# Editing an antibody against a YCII-related domain

The site posed a problem of mixed chemistry. On this YCII-related domain-containing protein from Actinomycetes, helices bearing several glutamates lay beside a strand carrying lysine and arginine, with amides and small hydrophobic patches among them. An antibody Fv had to cover the nonpolar surface while accommodating charges of both signs. All structures and outcomes here came from computation, and none was measured experimentally.

Target sequence: MAIFAVEYNYVTDRDEEMAQVRPTHRAFNGELAEQGKLIAAGPYVGTHDALIVVRAESAEAALELLESDPFNQAGFIAKRTPRQWNPVIGQIEA

Starting Fv: VH: EVQLVQSGAEVKKPGESLKISCKGSGYTDDFTWVAWVRQMPGKGLEWMGMIFLAINLARYSPSFQGQVTISADKSITTAYLQWSSLKASDTAMYYCARMETHYGKFFFYWGQGTLVTVSS VL: DIVMTQTPLSSPVTLGQPASISCRSSQSFDDLDRRNRFSWLQQRPGQPPRLLIYKRSRRASGVPDRFSGSGAGTDFTLKISRVEAEDVGVYYCMQSYAPPYTFGGGTKVEIK

Backbone model:
């Protein structure tokens, strides 16, 4: 298991629809967190972007873990970019 | 197993209203979208739009925006496709589908289709 | 809208011989996520479509190994190594890069 930082770039013209779906999107993330698969998730303040930090075997596995996110299925996420992250300092352990 | 069961074939006249249904069974998923796809006689497939069942939120292809209404009843896991005034050009097979893939599990399922015939 | 163009329109094939179907998209993406948002569907006569290949090259559950998908960029190929009678039908490529999701025009495979 490795840690992946997955950046979401949201579409910029669907704010009202996204707000309606956001509680279910957060519930999806919460289920992954309860399973120990999602470490942290949140928006970049003042942007149409978010960071999702997950445990996965690969960048492709990280994307697949997040594929059923209601935001992804709805086409609200224009791009998802996974990067392997090695947290050497702080409270998050690999 | 997930199944999508659609309502039966319809024969209608131009100007009449119609609402057809797509009921999901065998697996309930709070995080799912159901798509509607049109297939005109002898033609290919066209994505019409989709509905998030949990909150009855529809999204439309630009080609179908304002032409149909997509709705849902979460309590019976059912999506609907609706016309207020049918045209002869609405004659087609209509499918519902779950248009997603999931690693290690596959959720891409199609209904059996509903034939809608609109003629005088 | 992303346009998906299939060739040929019709592919009559002798039983037991290979078939090859091409699909070209009007746009492409090279990132790990979007490059994989490409599928093939099969529609047998009188039946609804079914998923055949997803993520460009992965066979859906229950799909025989005589079906293979490949491609990169804008160009994708579905191959049937040995066509059987049950393979008769229409094959569609599909993009799921962005709404509106779009299909190719279809390729009819038939036994000659």
């Amino acid at each position: 298991m490795a840690i992946f930082a997955v950046e979401y770039n949201y579409v910029t013209d669907r704010d009202e629809e996204m707000a309606q779906v956001r509680p279910t999107h957060r519930a999806f993330n919460g289920e992954l967190a309860e399973q120990g698969k999602l470490i942290a998730a949140g928006p970049y303040v003042g942007t149409h972007d978010a960071l999702i930090v997950v445990r996965a075997e690969s960048a492709e596995a990280a994307l697949e873990l997040l594929e059923s996110d209601p935001f992804n299925q709805a086409g609200f996420i224009a791009k998802r970019t996974p990067r392997q992250w090695n947290p050497v300092i702080g409270q998050i352990e690999a | 197993e997930v199944q999508l069961v659609q309502s039966g074939a319809e024969v209608k006249k131009p100007g009449e209203s119609l609402k057809i249904s797509c009921k999901g069974s065998g697996y309930t998923d709070d995080f799912t979208w159901v798509a509607w796809v049109r297939q005109m006689p002898g033609k290919g497939l066209e994505w019409m739009g989709m509905i998030f069942l949990a909150i009855n939120l529809a999204r439309y292809s630009p080609s179908f925006q304002g032409q149909v209404t997509i709705s849902a009843d979460k309590s019976i896991t059912t999506a609907y496709l609706q016309w207020s005034s049918l045209k002869a050009s609405d004659t087609a097979m209509y499918y519902c589908a779950r248009m997603e893939t999931h690693y290690g599990k596959f959720f891409f399922y199609w209904g059996q289709g509903t034939l809608v015939t609109v003629s005088s | 809208d992303i346009v998906m163009t299939q060739t040929p329109l019709s592919s009559p094939v002798t039983l037991g011989q290979p078939a090859s179907i091409s699909c070209r998209s009007s746009q492409s993406f090279d990132d790990l996520d979007r490059r994989n948002r490409f599928s093939w569907l099969q529609q047998r006569p009188g039946q609804p479509p079914r998923l055949l290949i997803y993520k460009r090259s992965r066979r859906a559950s229950g799909v025989p190994d005589r079906f293979s998908g490949s491609g990169a960029g804008t160009d994708f190929t579905l191959k049937i190594s040995r066509v059987e009678a049950e393979d008769v039908g229409v094959y569609y490529c599909m993009q799921s890069y962005a709404p509106p999701y779009t299909f190719g025009g279809g390729t009819k495979v038939e036994i000659k």

Numbering is sequential along each chain, not by an antibody scheme. Antibody residues are marked heavy or light, and unmarked residues are the target's. Each trial was compared with the reference, the best design up to that point.

At the start, the heavy chain lay against the helical stretches from E17 to T24 and from P70 to A74. The light chain covered L63 and P82 and formed salt bridges with E64, E67 and R80.

## Trial 1: heavy F31Y and light D33E

Heavy F31Y with light D33E was predicted to be severely damaging. In the reference, heavy F31 rested on T24 and P70, while light D33 touched L63 and paired with R80. The edits added only a hydroxyl and a methylene, yet the variant could not be placed reliably, leaving no contacts to show which mattered.

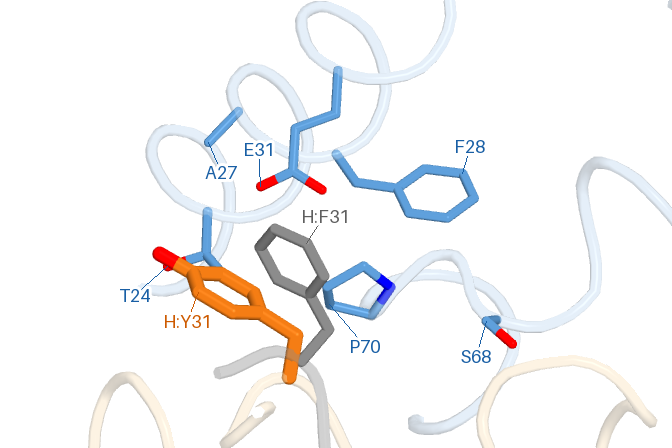
Heavy F31Y laid onto the earlier pose near T24, F28 and P70, with the old side chain gray, the new one orange and target residues blue. These views use one predicted model apiece and draw its polar contacts as dashes; the description keeps to bonds found in a majority of the models.

## Trial 2: heavy R59V/T101Y and light R37S

Heavy R59V/T101Y with light R37S was far inferior by the score. Heavy R59 had hydrogen-bonded to the A74 backbone and light R37 to N72, while heavy T101 grazed E67. Both arginines sat near target arginines, so removing them might have eased repulsion, but no dependable pose emerged.

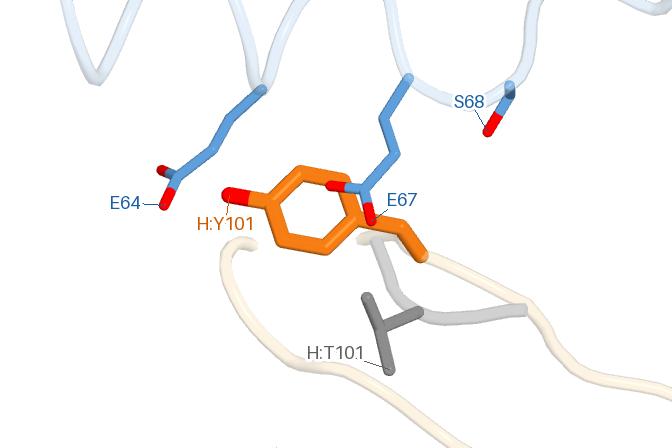
Heavy T101Y laid onto the earlier pose beside E64, E67 and S68.

## Trial 3: heavy F52P and light R34N

Pairing heavy F52P with light R34N was predicted to be very damaging. Heavy F52 had only brushed P70, and light R34 had no lasting partner, so direct contacts hardly explained why the pose became uncertain. Proline may have distorted CDR-H2.

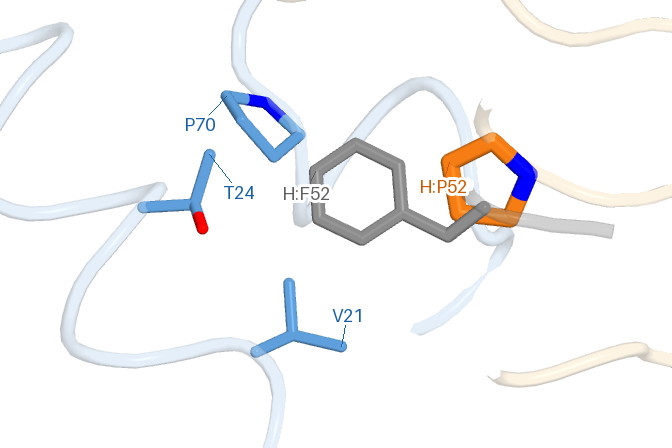
Heavy F52P with V21, T24 and P70.

## Trial 4: heavy D30I/I55R and light R37Y

By the score, heavy D30I/I55R with light R37Y was inferior. Light Y37 lay against E67 and hydrogen-bonded to N72 and R80, and CDR-H3 gained contacts with S68 and Q73. However, heavy R55 kept Q20 but lost V21, and heavy F31 left P70, while heavy position 30 stayed unengaged. The lost nonpolar packing may have outweighed the new bonds.

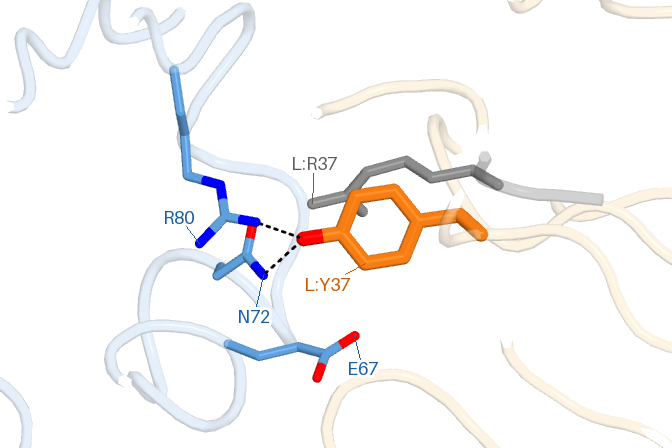
Light R37Y among E67, N72 and R80.

## Trial 5: heavy W33M/H102Q

Heavy W33M/H102Q was predicted to be damaging. The tryptophan had covered Q73 and A74, whereas methionine reached only Q73. Heavy position 102 traded glancing contacts with E67 and S68 for one with E64. Light R37 gained a salt bridge to E67, perhaps too little to compensate for the missing ring.

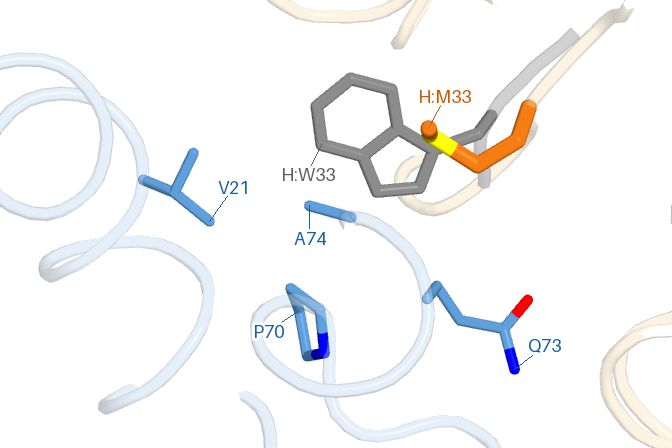
Heavy W33M beside P70, Q73 and A74.

## Trial 6: heavy L57P and light R34K

Heavy L57P with light R34K came out inferior by the score. The leucine had leaned on E17, but proline merely skimmed Q20, which heavy I55 no longer contacted. Light position 34 remained free. Although the light chain gained contacts with A59, E60 and E67, looser CDR-H2 packing plausibly cost more.

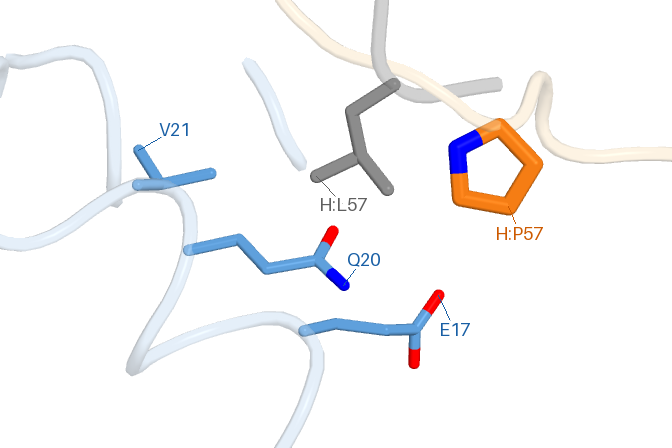
Heavy L57P near E17, Q20 and V21.

## Trial 7: heavy T101P and light L32I

Heavy T101P with light L32I was predicted to be advantageous, and both edits entered the reference. Light L32 had rested on P82, and the branched isoleucine added A59, E60 and L63. Heavy position 101 went from grazing E67 to a backbone hydrogen bond with S68, and light R58 gained a salt bridge to E60. Fuller packing, a stiffer CDR-H3 or both could have helped.

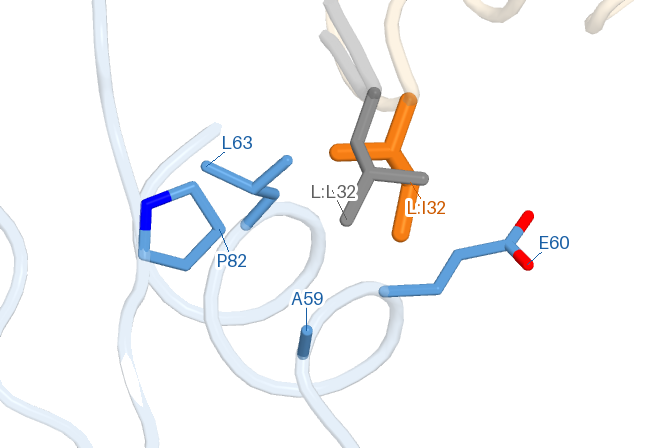
Light L32I with A59, E60, L63 and P82.

## Trial 8: heavy D30H/F31N/R59E

Heavy D30H/F31N/R59E was superior by the score and became the reference. The pose shifted. Heavy F31 had by now spanned T24, A27, F28, E31 and P70, of which asparagine kept only P70, and heavy position 30 stopped brushing T24. Heavy E59 gave up the arginine's contacts with E17, A74 and F76, and light I32 and R58 left E60.

These losses did not explain the gain. One possibility was relief of the repulsion between heavy R59 and R14, though that arginine had also been removed in the unsuccessful combination of trial 2.

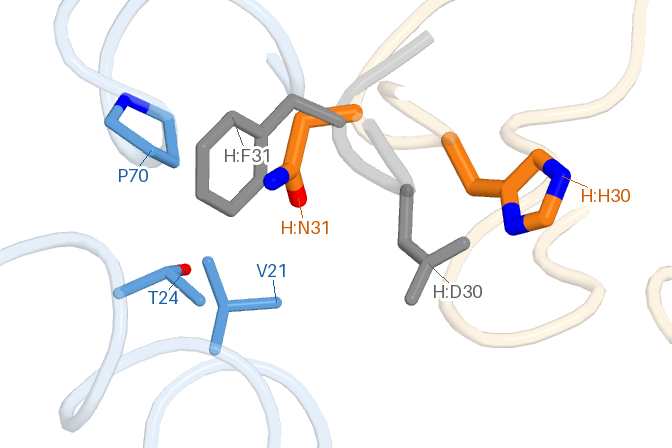
Heavy D30H/F31N near V21, T24 and P70, with the old binder laid onto the new pose.

## Trial 9: heavy P101T/K105N

The double edit heavy P101T/K105N was predicted to be damaging. In the shifted pose, heavy P101 sat against Q73, and heavy K105 hydrogen-bonded to the backbone of N72 and Q73. Threonine instead bonded through its backbone to S68, and the shorter asparagine only grazed E67, suggesting a poorer hold on the end of that helix.

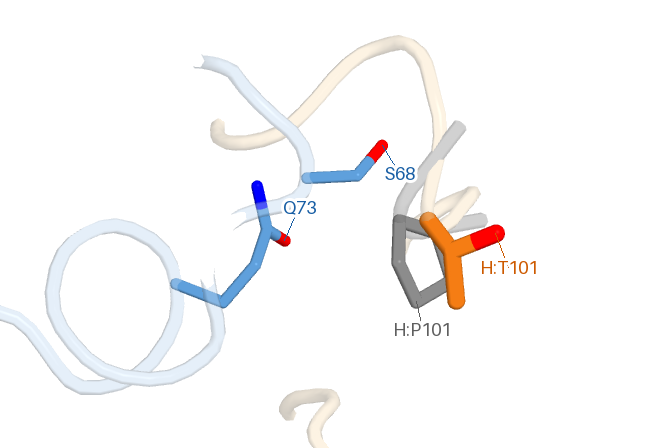
Heavy P101T with S68 and Q73.

## Trial 10: heavy F52Q/K105L and light I32L

Combining heavy F52Q/K105L with light I32L gave a design far inferior by the score. No reliable pose was found. The edits removed a ring that now covered Q73 and A74 and an amine that bonded to the neighbouring backbone, possibly undermining one patch twice. Any effect of changing light I32, previously on P82, could not be separated.

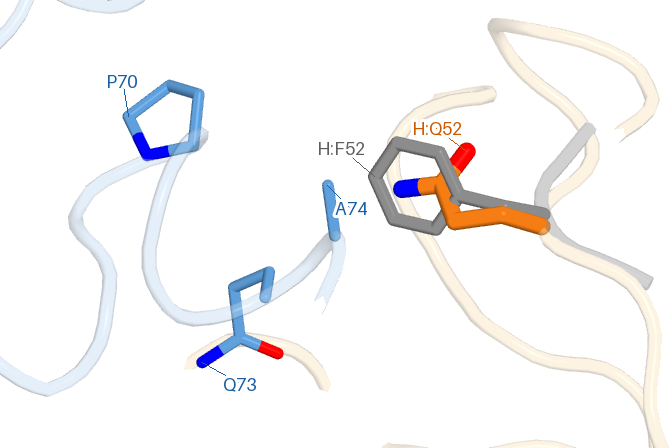
Heavy F52Q near P70, Q73 and A74.

## Trial 11: heavy W33Q/G104Y

Heavy W33Q/G104Y was predicted to be highly damaging. Glutamine kept the tryptophan's hydrogen bond to the Q73 backbone but replaced its packing against A74 with another backbone bond. Tyrosine settled on E67, which glycine had scarcely reached. Heavy P101 left Q73, while contacts appeared with S68 and A59. Extra hydrogen bonds may have been a poor substitute for aromatic cover, or the loop may have needed glycine's flexibility.

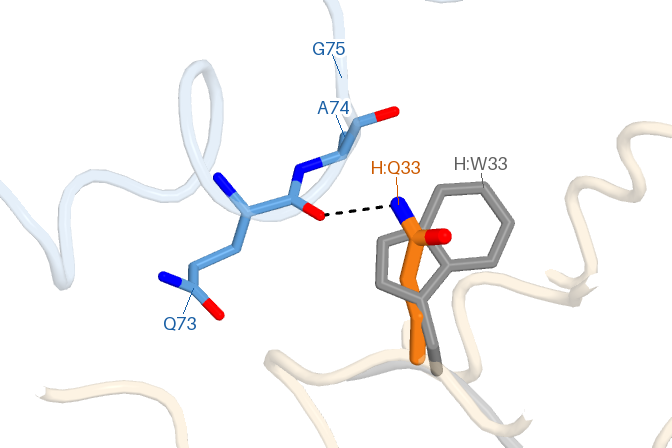
Heavy W33Q beside Q73, A74 and G75.

## Trial 12: heavy P101Y/K105P and light Y97L

Heavy P101Y/K105P with light Y97L was inferior to the reference by the score. Heavy position 101 moved its packing from Q73 to S68. Heavy P105, unable to donate hydrogen bonds, lost the lysine's links to N72 and Q73 and just brushed E67. Light position 97 had no steady partner either way, so the heavy edits seemed the likelier cause.

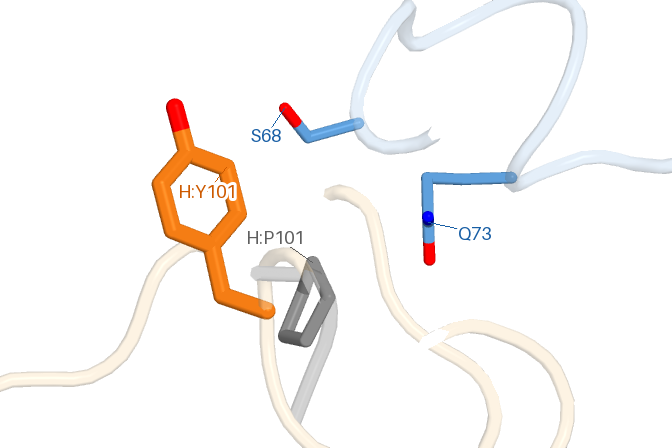
Heavy P101Y with S68 and Q73.

## Trial 13: heavy W33L/F52V and light R56Y

Together, heavy W33L/F52V and light R56Y were predicted to be strongly damaging. Both smaller side chains still touched Q73, but neither retained A74, and the tryptophan's hydrogen bond vanished. Light position 56 stayed unengaged. The pose shifted, taking heavy I55 from E17 and Q20 to T24 and P70, pulling heavy N31 off P70 and bringing heavy E59 near the like-charged E17. Hydrophobicity without the rings' breadth appeared insufficient.

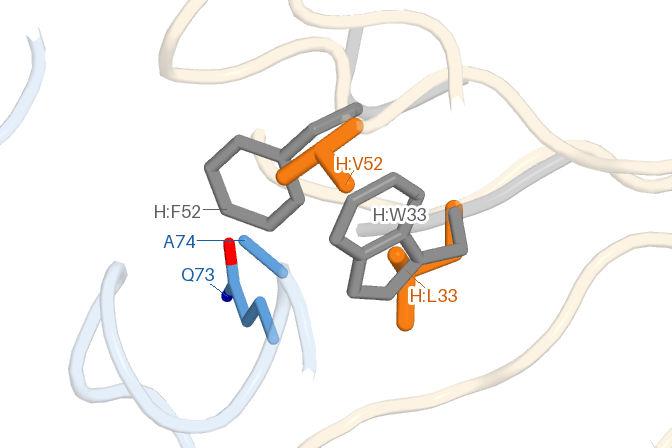
Heavy W33L/F52V at Q73 and A74, with the old binder laid onto the new pose.

## Trial 14: heavy P101E/K105P

The score placed heavy P101E/K105P as inferior. Heavy E101 made a backbone hydrogen bond to Q73 in place of the proline's packing, and heavy P105 again traded the bonds to N72 and Q73 for a faint touch on E67. As in trials 9 and 12, the two positions changed together, so neither alone could be blamed.

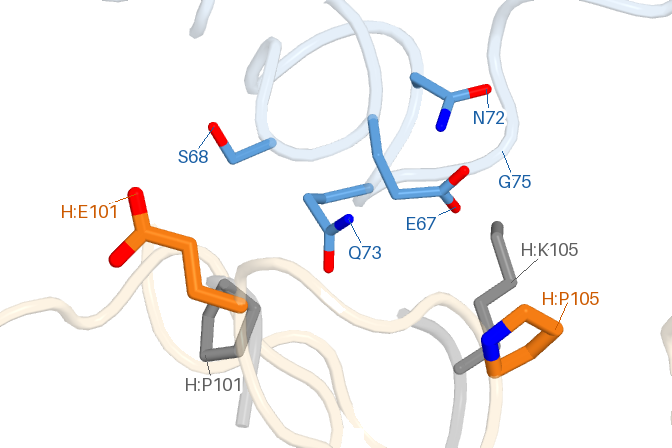
Heavy P101E/K105P near E67, N72 and Q73.

## Trial 15: light I32L/D33N

Light I32L/D33N was predicted to be damaging. Leucine kept P82 and added L63. Asparagine stayed against R80 and hydrogen-bonded to its side chain and backbone, but lacked the aspartate's salt bridge and L63 contact. The missing charge may have mattered, as may the reversal of the earlier isoleucine edit.

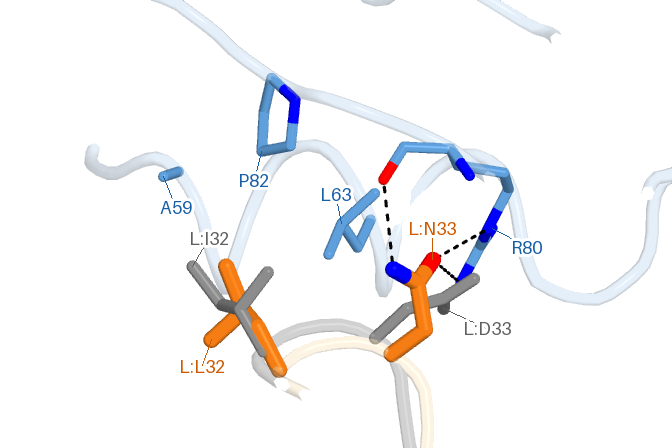
Light I32L/D33N with L63, R80 and P82.

## Trial 16: heavy Y103I and light D31R

Heavy Y103I with light D31R was superior by the score, and both edits were kept. Neither old residue had a steady partner. Now heavy I103 rested on E67, while light R31 lay along K79 and hydrogen-bonded to the A78 backbone. Heavy H102 also engaged N72 and Q73. Recruiting idle positions apparently outweighed the loss of heavy P101's packing on Q73, heavy K105's bond to N72 and light D33's salt bridge to R80.

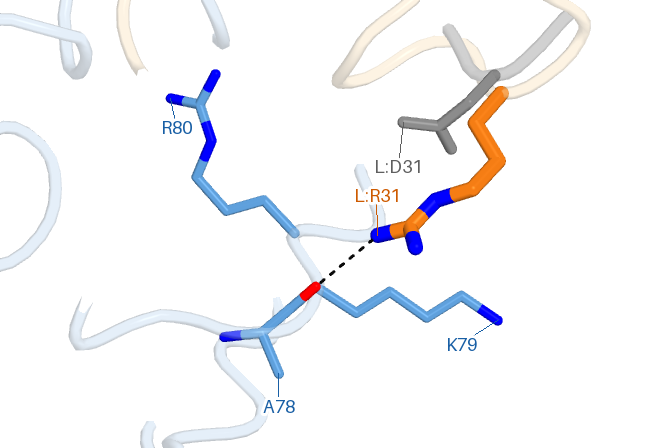
Light D31R alongside A78, K79 and R80.

## The design with heavy D30H/F31N/R59E/T101P/Y103I and light D31R/L32I

Trial 16 gave the best design of the run, which also carried the edits of trials 7 and 8. It was far superior to the start by the score, and its interface was predicted with confidence.

Final Fv: VH: EVQLVQSGAEVKKPGESLKISCKGSGYTDHNTWVAWVRQMPGKGLEWMGMIFLAINLAEYSPSFQGQVTISADKSITTAYLQWSSLKASDTAMYYCARMEPHIGKFFFYWGQGTLVTVSS VL: DIVMTQTPLSSPVTLGQPASISCRSSQSFDRIDRRNRFSWLQQRPGQPPRLLIYKRSRRASGVPDRFSGSGAGTDFTLKISRVEAEDVGVYYCMQSYAPPYTFGGGTKVEIK

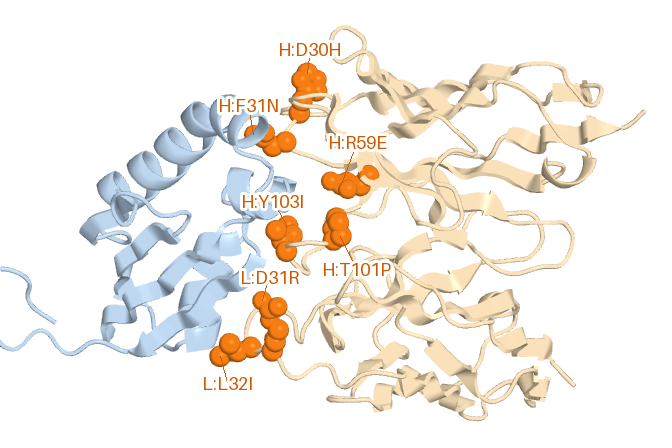
The whole final complex, with the target pale blue, the binder pale orange and side chains that differ from the start as orange spheres.

## What this target wants from a binder

The predictions favored broad aromatic side chains over Q73 and A74, supplied by heavy W33 and F52. Beside them, aliphatic heavy I55 and L57 covered the surface around E17, V21 and F76, and heavy N31 sufficed at P70. In CDR-H3, the preferred design kept heavy P101 and K105 together, with heavy H102 bonding at N72 and Q73 and heavy I103 against E67.

On the light chain, the predictions favored nonpolar packing by light I32 on L63 and P82, and polar side chains able to bond to the strand's backbone: light R31 and R34 at A78, and light D33 at R80. Charges were matched locally, with light R35, K55 and R58 facing the acidic patch of E60, E64 and E67, and heavy E59 ultimately pairing with R14.

Because every trial combined edits, these preferences remained inferences. Within that limit, the predictions argued against shrinking the two aromatic residues, putting proline at heavy 52 or 57, replacing heavy P101 and K105 together, altering light D33, or giving up nonpolar cover merely to add hydrogen bonds.